# Shaping an antibody interface against an HMA domain

The target is an HMA domain-containing protein from Brachyspira: MKNVTIKIKGMGCQNCVKAVTEELSALDGVSKVNVSLENACAEVEYDESKVSTDKMLDTIKELEYEPSL

The starting antibody Fv, with its heavy (H:) and light (L:) chains each numbered sequentially: VH: EVQLVESGGGLVQPGGSLRLSCAASGFTIYNYNMHWVRQAPGKGLEWVAYIFLKEDDTYYADSVKGRFTISADTSKNTAYLQMNSLRAEDTAVYYCARNADEEDLGPYSSPYFLYWGQGTLVTVSS VL: DIQMTQSPSSLSASVGDRVTITCRASQSISDYLAWYQQKPGKAPKLLIYSASYLLSGVPSRFSGSRSGTDFTLTISSLQPEDFATYYCQQSRTRRLTFGQGTKVEIK

Co-folded model of the target and the binder:
């Protein structure tokens, strides 16, 4: 299990937090997600053999937000 | 009491520019998403742009990207929409709107537009 | 872009009628949908958020529901003050989109 912090630009409301949390949590290999509007980031615990950080970034981009590491 | 008052609308020729203002009272704009939504005469609503100053965040509809710039001045508690290279299809009533927050709708308050101004008319015509 | 298709575009009804308006999303938006009412010359008013939650102060004759990507606004017994145009709006993505509107007119 690894941890990553993903910076997310464009999360302007708590509903955005809910949507990002739901999509990241649905990825196979993600065990814990904590999305913070205040800190503009997502903290993700994951199994690197099942899911990549690139997949997490793509997932957030599909909601039209601007993620980075 | 939350209030939003738009101003700056008027008649302008194609290719011209206008700046709209949205003066806010009853809250500090720094902490909220401030949106512009427009409505062409006899037509539906179209989301245009938002600014969220706290996160230095702006975003635009594809129809206006590159031509319109949203900004805000916290000292005047006012949001702005700078509209350049105006086209006939930009003719609309322009509303400013503020999102709901936790006090309004509880956790996960989304960009649902609880508060609206009265609108300001922009007419782009020769 | 998530497209929101409303139907019908307009309808005529009498006071006391049950009115149903449908909004279909071009892809899944979960429950991230609001309904607005707009009267001529006025700004829109939020009625329903999160597909089915009635805003405080909105009459209980209004209700919202979801089935997959189909969303329904229902007015159980139409009142004179309900003649207006109704819009849905999705908020799943950063870019927000509205349906085209449904005008409810007096028969």

All structures and binding effects described here are computed predictions, not measurements.

## The heavy-chain loops and CDR-L3

Problem 1. H:Tyr108 in CDR-H3 rests against target Gln14 and Lys18. Is mutating H:tyrosine 108 to phenylalanine likely to harm binding?

Solution. No, it is predicted to be neutral, and the starting design remains the parent sequence. H:Phe108 only grazes target Lys18, suggesting that the hydroxyl and the lost packing contribute little.

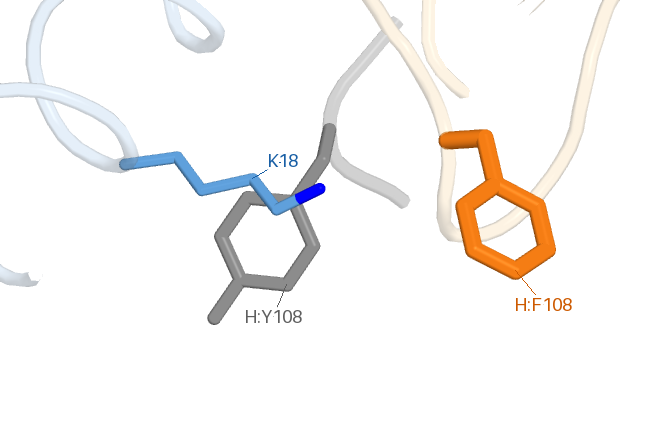
H:tyrosine 108 (gray) to phenylalanine (orange) beside target Lys18 (blue), with the old binder laid onto the new pose. In every panel, a dashed line is a polar contact in that particular model; a bond that most other predictions lack is treated as absent in the text.

Problem 2. H:Pro111 brushes target Cys13 and Asn15, while L:Thr93 lies against target Leu63 and Glu64. Do H:proline 111 to arginine and L:threonine 93 to proline together raise predicted affinity?

Solution. No, predicted affinity falls sharply, and the candidate is dropped. It cannot be placed reliably on the target. Removing or adding a proline could reshape either loop, but this pair cannot separate the effects.

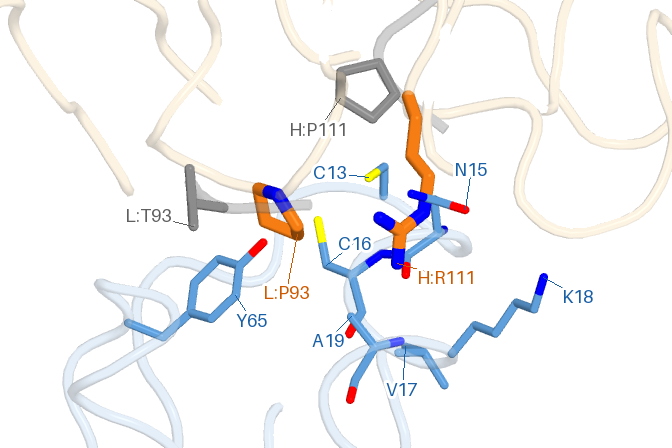
H:proline 111 to arginine and L:threonine 93 to proline, laid onto the earlier pose, with target residues including Cys13, Asn15 and Tyr65.

Problem 3. H:Phe52 in CDR-H2 covers target Gly12. Suppose H:phenylalanine 52 to asparagine were present. Would predicted binding be poorer?

Solution. No, predicted binding is better, and this becomes the parent sequence. H:Asn52 hydrogen-bonds to the backbone of target Gly12, while H:Asn33 stops doing so. L:Tyr32 gains a hydrogen bond to target Lys18, and H:Tyr108 leaves target Gln14. A small amide may suit this loop's polar backbone better than an aromatic ring.

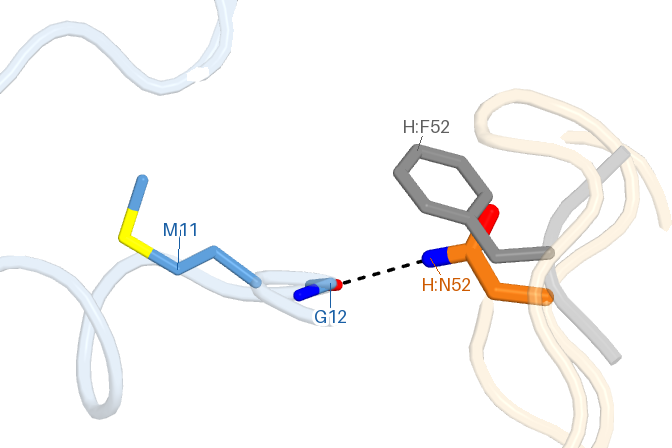
H:phenylalanine 52 to asparagine, with target Met11 and Gly12.

Problem 4. L:Thr93 in CDR-L3 contacts target Leu63 and Glu64. Is L:threonine 93 to proline alone likely to harm binding?

Solution. Yes, it is predicted to be very harmful and is discarded. No dependable pose emerges. Proline may distort the backbone that neighboring L:Arg94 and L:Arg95 use to hydrogen-bond to the target.

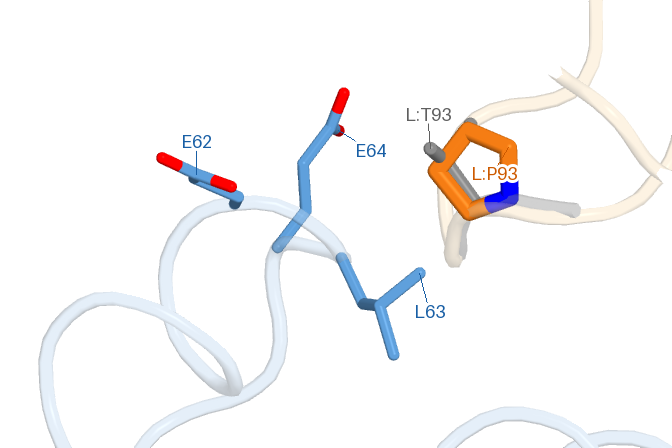
L:threonine 93 to proline, with target Glu62, Leu63 and Glu64.

Problem 5. L:Arg94 contacts target Gly10, Glu64 and Tyr65, hydrogen-bonds to the target backbone at Leu63 and Glu64, and forms a salt bridge with target Glu66. L:Arg95 holds target Glu64 through a salt bridge and a backbone hydrogen bond. Do L:arginine 94 to leucine and L:arginine 95 to lysine bring a predicted affinity gain?

Solution. No, they greatly reduce predicted affinity, so the parent sequence stays. The bound arrangement becomes uncertain. Leucine cannot form a salt bridge, and lysine keeps the charge but changes its geometry; either could matter.

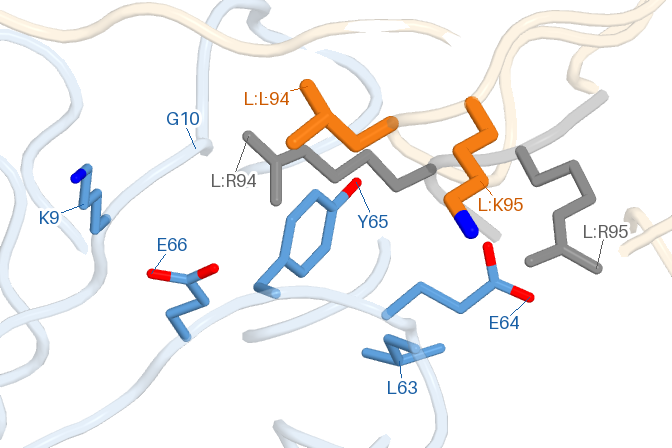
L:arginine 94 to leucine and L:arginine 95 to lysine, with target residues including Leu63 through Glu66.

## Around target Lys18

Problem 6. H:Tyr59 skims target Glu64, and H:Tyr108 leans on target Lys18. Suppose H:tyrosine 59 to valine and H:tyrosine 108 to arginine were present. Would predicted binding suffer?

Solution. Yes, the candidate is predicted to bind far more poorly and is dropped. H:Val59 has no lasting contact, and H:Arg108 puts positive charge near target Lys18. L:Arg94 gains packing against target Glu66, but H:Asn52 loses its hydrogen bond, and H:Asp57 and H:Pro111 lose packing against target Gly10 and Asn15, respectively. Repulsion is plausible, although the valine may contribute.

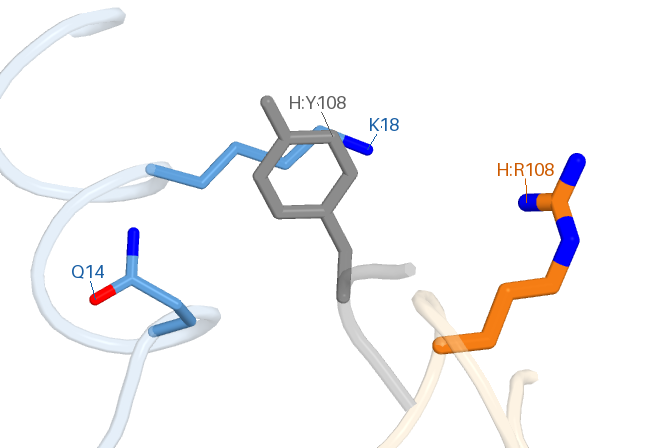
H:tyrosine 108 to arginine, with target Gln14 and Lys18.

Problem 7. L:Tyr32 in CDR-L1 lies along a target helix at Asn15, Lys18, Ala19 and Glu22, hydrogen-bonding to the last three. Is L:tyrosine 32 to phenylalanine likely to harm binding?

Solution. No, it is predicted to be beneficial and joins the parent sequence. The ring still meets target Asn15, Lys18 and Ala19, and H:Tyr59 gains a hydrogen bond to target Glu64. H:Asn52 loses its bond to target Gly12, while H:Asp57 and L:Arg94 leave target Gly10. Perhaps the hydroxyl's bonds do not repay the cost of removing it from water.

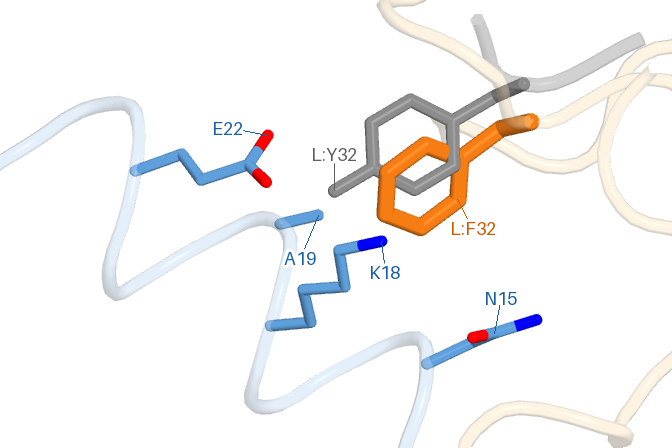
L:tyrosine 32 to phenylalanine, with target Asn15, Lys18, Ala19 and Glu22.

Problem 8. L:Phe32 covers target Asn15, Lys18 and Ala19, and L:Thr93 touches target Leu63. Do L:phenylalanine 32 to tyrosine and L:threonine 93 to leucine increase predicted affinity?

Solution. No, predicted affinity decreases, and neither is kept. L:Tyr32 regains hydrogen bonds to target Ala19 and Glu22, L:Leu93 meets target Leu63 and Glu64, and the L:Arg95 backbone bonds to target Glu64. These added contacts do not explain the decline. Undoing the preceding mutation probably contributes, leaving leucine's own effect unclear.

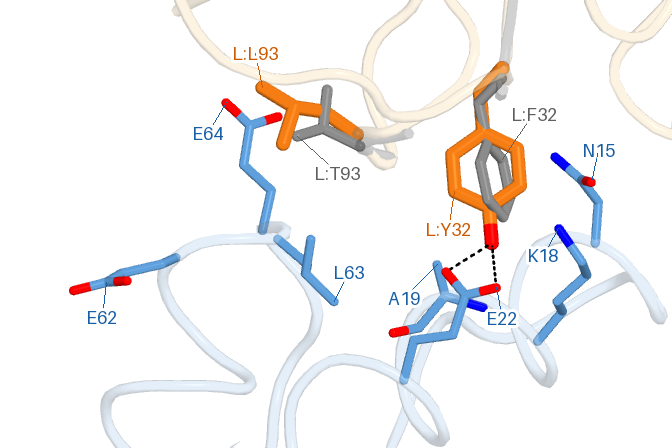
L:phenylalanine 32 to tyrosine and L:threonine 93 to leucine, with target residues including Ala19, Glu22, Leu63 and Glu64.

Problem 9. L:Asp31 forms a salt bridge with target Lys18, beside L:Phe32 on the target helix. Suppose L:aspartate 31 to leucine and L:phenylalanine 32 to tryptophan were present. Would predicted binding be poorer?

Solution. Yes, predicted binding is far poorer, and the parent sequence stands. No convincing complex emerges. Leucine removes a complementary charge and tryptophan may crowd the helix, but neither is tested alone.

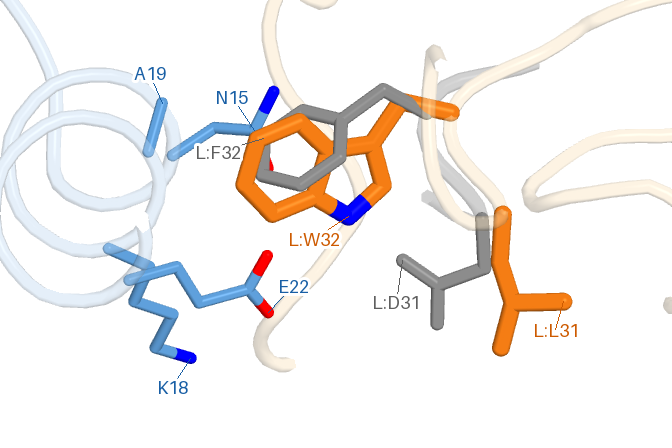
L:aspartate 31 to leucine and L:phenylalanine 32 to tryptophan, with target Asn15, Lys18, Ala19 and Glu22.

## CDR-L3 and the heavy-chain rim

Problem 10. L:Arg94 engages target Leu63 through Glu66, and L:Arg95 pairs with target Glu64. Are L:arginine 94 to methionine and L:arginine 95 to serine likely to harm binding?

Solution. Yes, the predicted harm is severe, and both are discarded. The antibody has no reliable placement, plausibly because neither replacement offers positive charge to the target's glutamates.

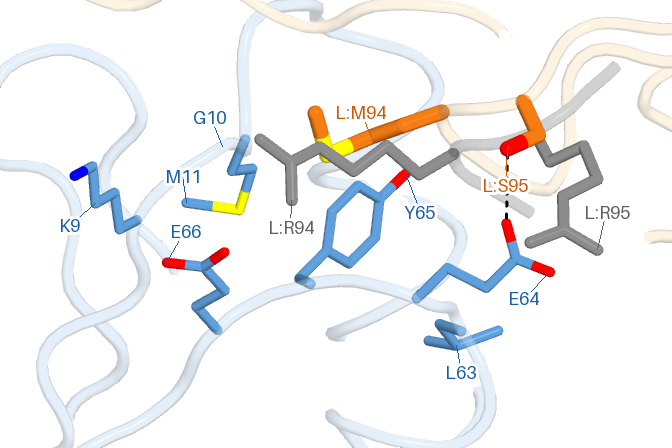
L:arginine 94 to methionine and L:arginine 95 to serine, with target residues including Leu63 through Glu66.

Problem 11. H:Leu53 in CDR-H2 makes no consistent target contact. Is H:leucine 53 to threonine a predicted gain-of-affinity mutation?

Solution. No, predicted affinity is essentially unchanged, so leucine stays. Threonine also makes no lasting contact, which probably explains the indifference.

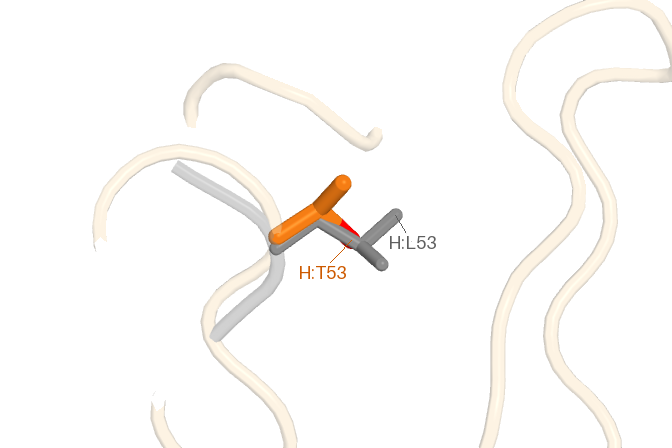
H:leucine 53 to threonine, with no target residue near enough to draw.

Problem 12. H:Glu102 in CDR-H3 just reaches target Gln14. Suppose H:glutamate 102 to arginine were present. Would predicted binding weaken?

Solution. Yes, predicted binding is weaker, and glutamate stays. H:Arg102 has no persistent target contact. So faint a lost contact explains little; the charge reversal may disturb the loop or its electrostatic surroundings.

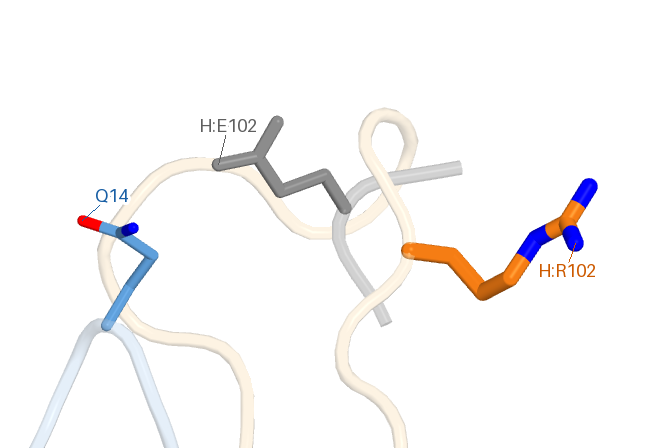
H:glutamate 102 to arginine, with target Gln14.

Problem 13. L:Arg94 bonds to the target backbone at Leu63 and Glu64, lies against target Glu64 and Tyr65, and pairs with target Glu66. Is L:arginine 94 to lysine likely to harm binding?

Solution. Yes, it is predicted to be highly damaging and is rejected. No trustworthy pose remains despite the conserved charge. The site probably depends on arginine's reach and its flat guanidinium group, which can donate hydrogen bonds while packing against neighbors.

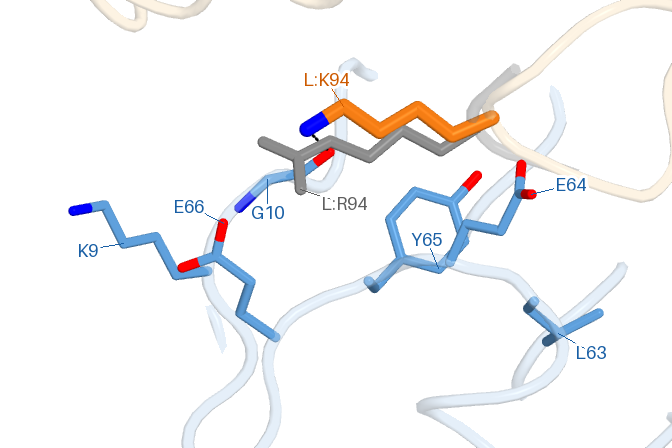
L:arginine 94 to lysine, with target Lys9, Gly10 and Leu63 through Glu66.

## CDR-H3 and the edge of CDR-H2

Problem 14. H:Ser110 lightly contacts target Cys13 and Asn15. Is H:serine 110 to arginine a predicted gain-of-affinity mutation?

Solution. No, predicted affinity drops steeply, and the parent sequence is retained. The complex cannot be modelled with confidence. There may be too little room for a long, charged side chain near the start of the target helix.

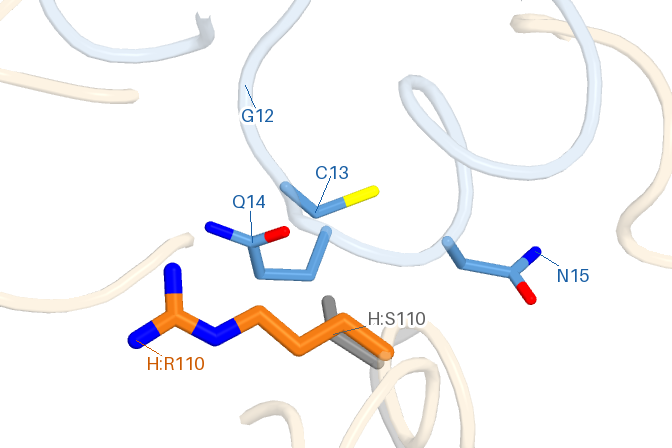
H:serine 110 to arginine, with target Gly12 through Asn15.

Problem 15. H:Pro107 has no stable target contact, and H:Ser110 grazes target Cys13 and Asn15. Suppose H:proline 107 to glutamate and H:serine 110 to glycine were present. Would predicted binding be poorer?

Solution. No, predicted binding is better, and both enter the parent sequence. H:Glu107 lies against target Lys18 and forms a salt bridge with it, while L:Asp31 loses its own. H:Gly110 keeps the same faint contacts. H:Ser109 gains a backbone-to-backbone hydrogen bond with target Asn15, which H:Tyr112 now also hydrogen-bonds. Both the new charge pairing and a more flexible loop may help, but their shares are unknown.

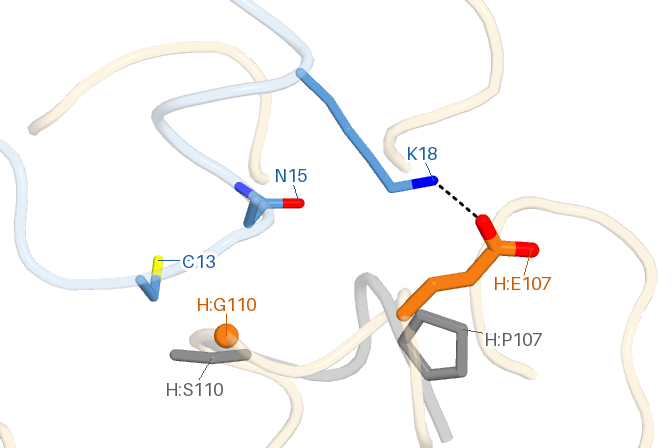
H:proline 107 to glutamate and H:serine 110 to glycine, with target Cys13, Asn15 and Lys18.

Problem 16. H:Asp56 in CDR-H2 brushes target Lys9. Is H:aspartate 56 to glycine likely to harm binding?

Solution. No, it is predicted to be neutral and is not adopted. Glycine makes no regular target contact, suggesting that the aspartate's glancing one adds little.

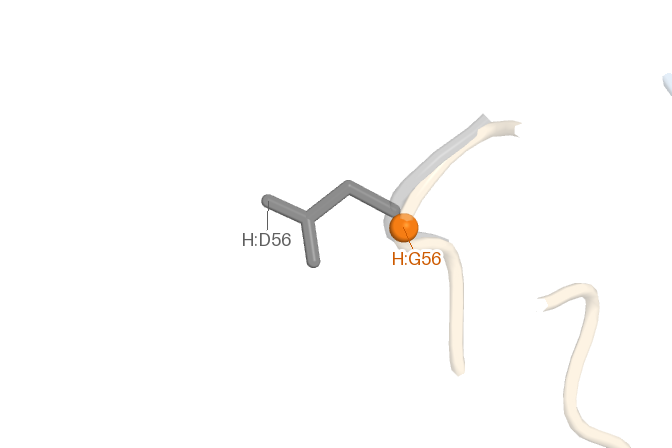
H:aspartate 56 to glycine, with no target residue near enough to draw.

## The whole interface

The best design carries H:Asn52, H:Glu107, H:Gly110 and L:Phe32. Its interface is confidently modelled, and it is predicted to bind far better than the starting design.

Its sequence: VH: EVQLVESGGGLVQPGGSLRLSCAASGFTIYNYNMHWVRQAPGKGLEWVAYINLKEDDTYYADSVKGRFTISADTSKNTAYLQMNSLRAEDTAVYYCARNADEEDLGEYSGPYFLYWGQGTLVTVSS VL: DIQMTQSPSSLSASVGDRVTITCRASQSISDFLAWYQQKPGKAPKLLIYSASYLLSGVPSRFSGSRSGTDFTLTISSLQPEDFATYYCQQSRTRRLTFGQGTKVEIK

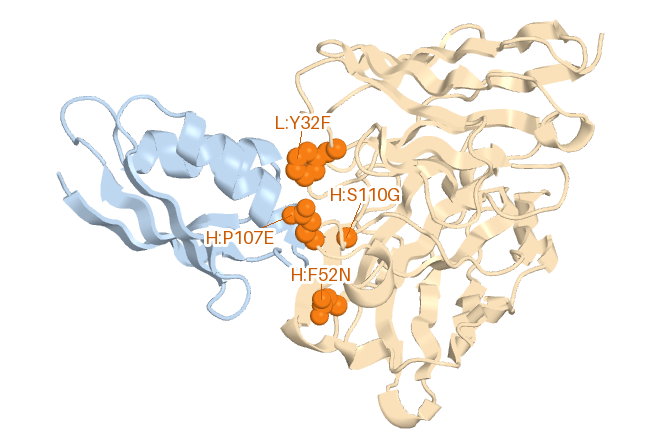
The final complex, with the target pale blue, the binder pale orange and side chains that differ from the start as orange spheres.

The predictions favor a positively charged CDR-L3 against the target's glutamates: L:Arg92 with target Glu22 and Glu23, L:Arg94 with target Glu66, and L:Arg95 with target Glu64. The evidence is strongest for L:Arg94, where even lysine is a poor substitute. Nearby, H:Tyr50 and H:Tyr59 supply hydrogen bonds to the target's Gly10 backbone and Glu64, and a small polar residue is preferred to phenylalanine at H:52.

Along the target helix, they favor phenylalanine over tyrosine at L:32. They also favor an acidic H:107 facing target Lys18 combined with a small H:110, with CDR-H3 hydrogen-bonding to target Asn15.

They argue against proline at L:93 and arginine at H:102 or H:110. Arginine at H:108, valine at H:59, leucine at L:31 and tryptophan at L:32 are also suspect, though each appears only in a paired mutation. Overall, the predictions favor matched charges and side chains that fit the available space over simply adding contacts.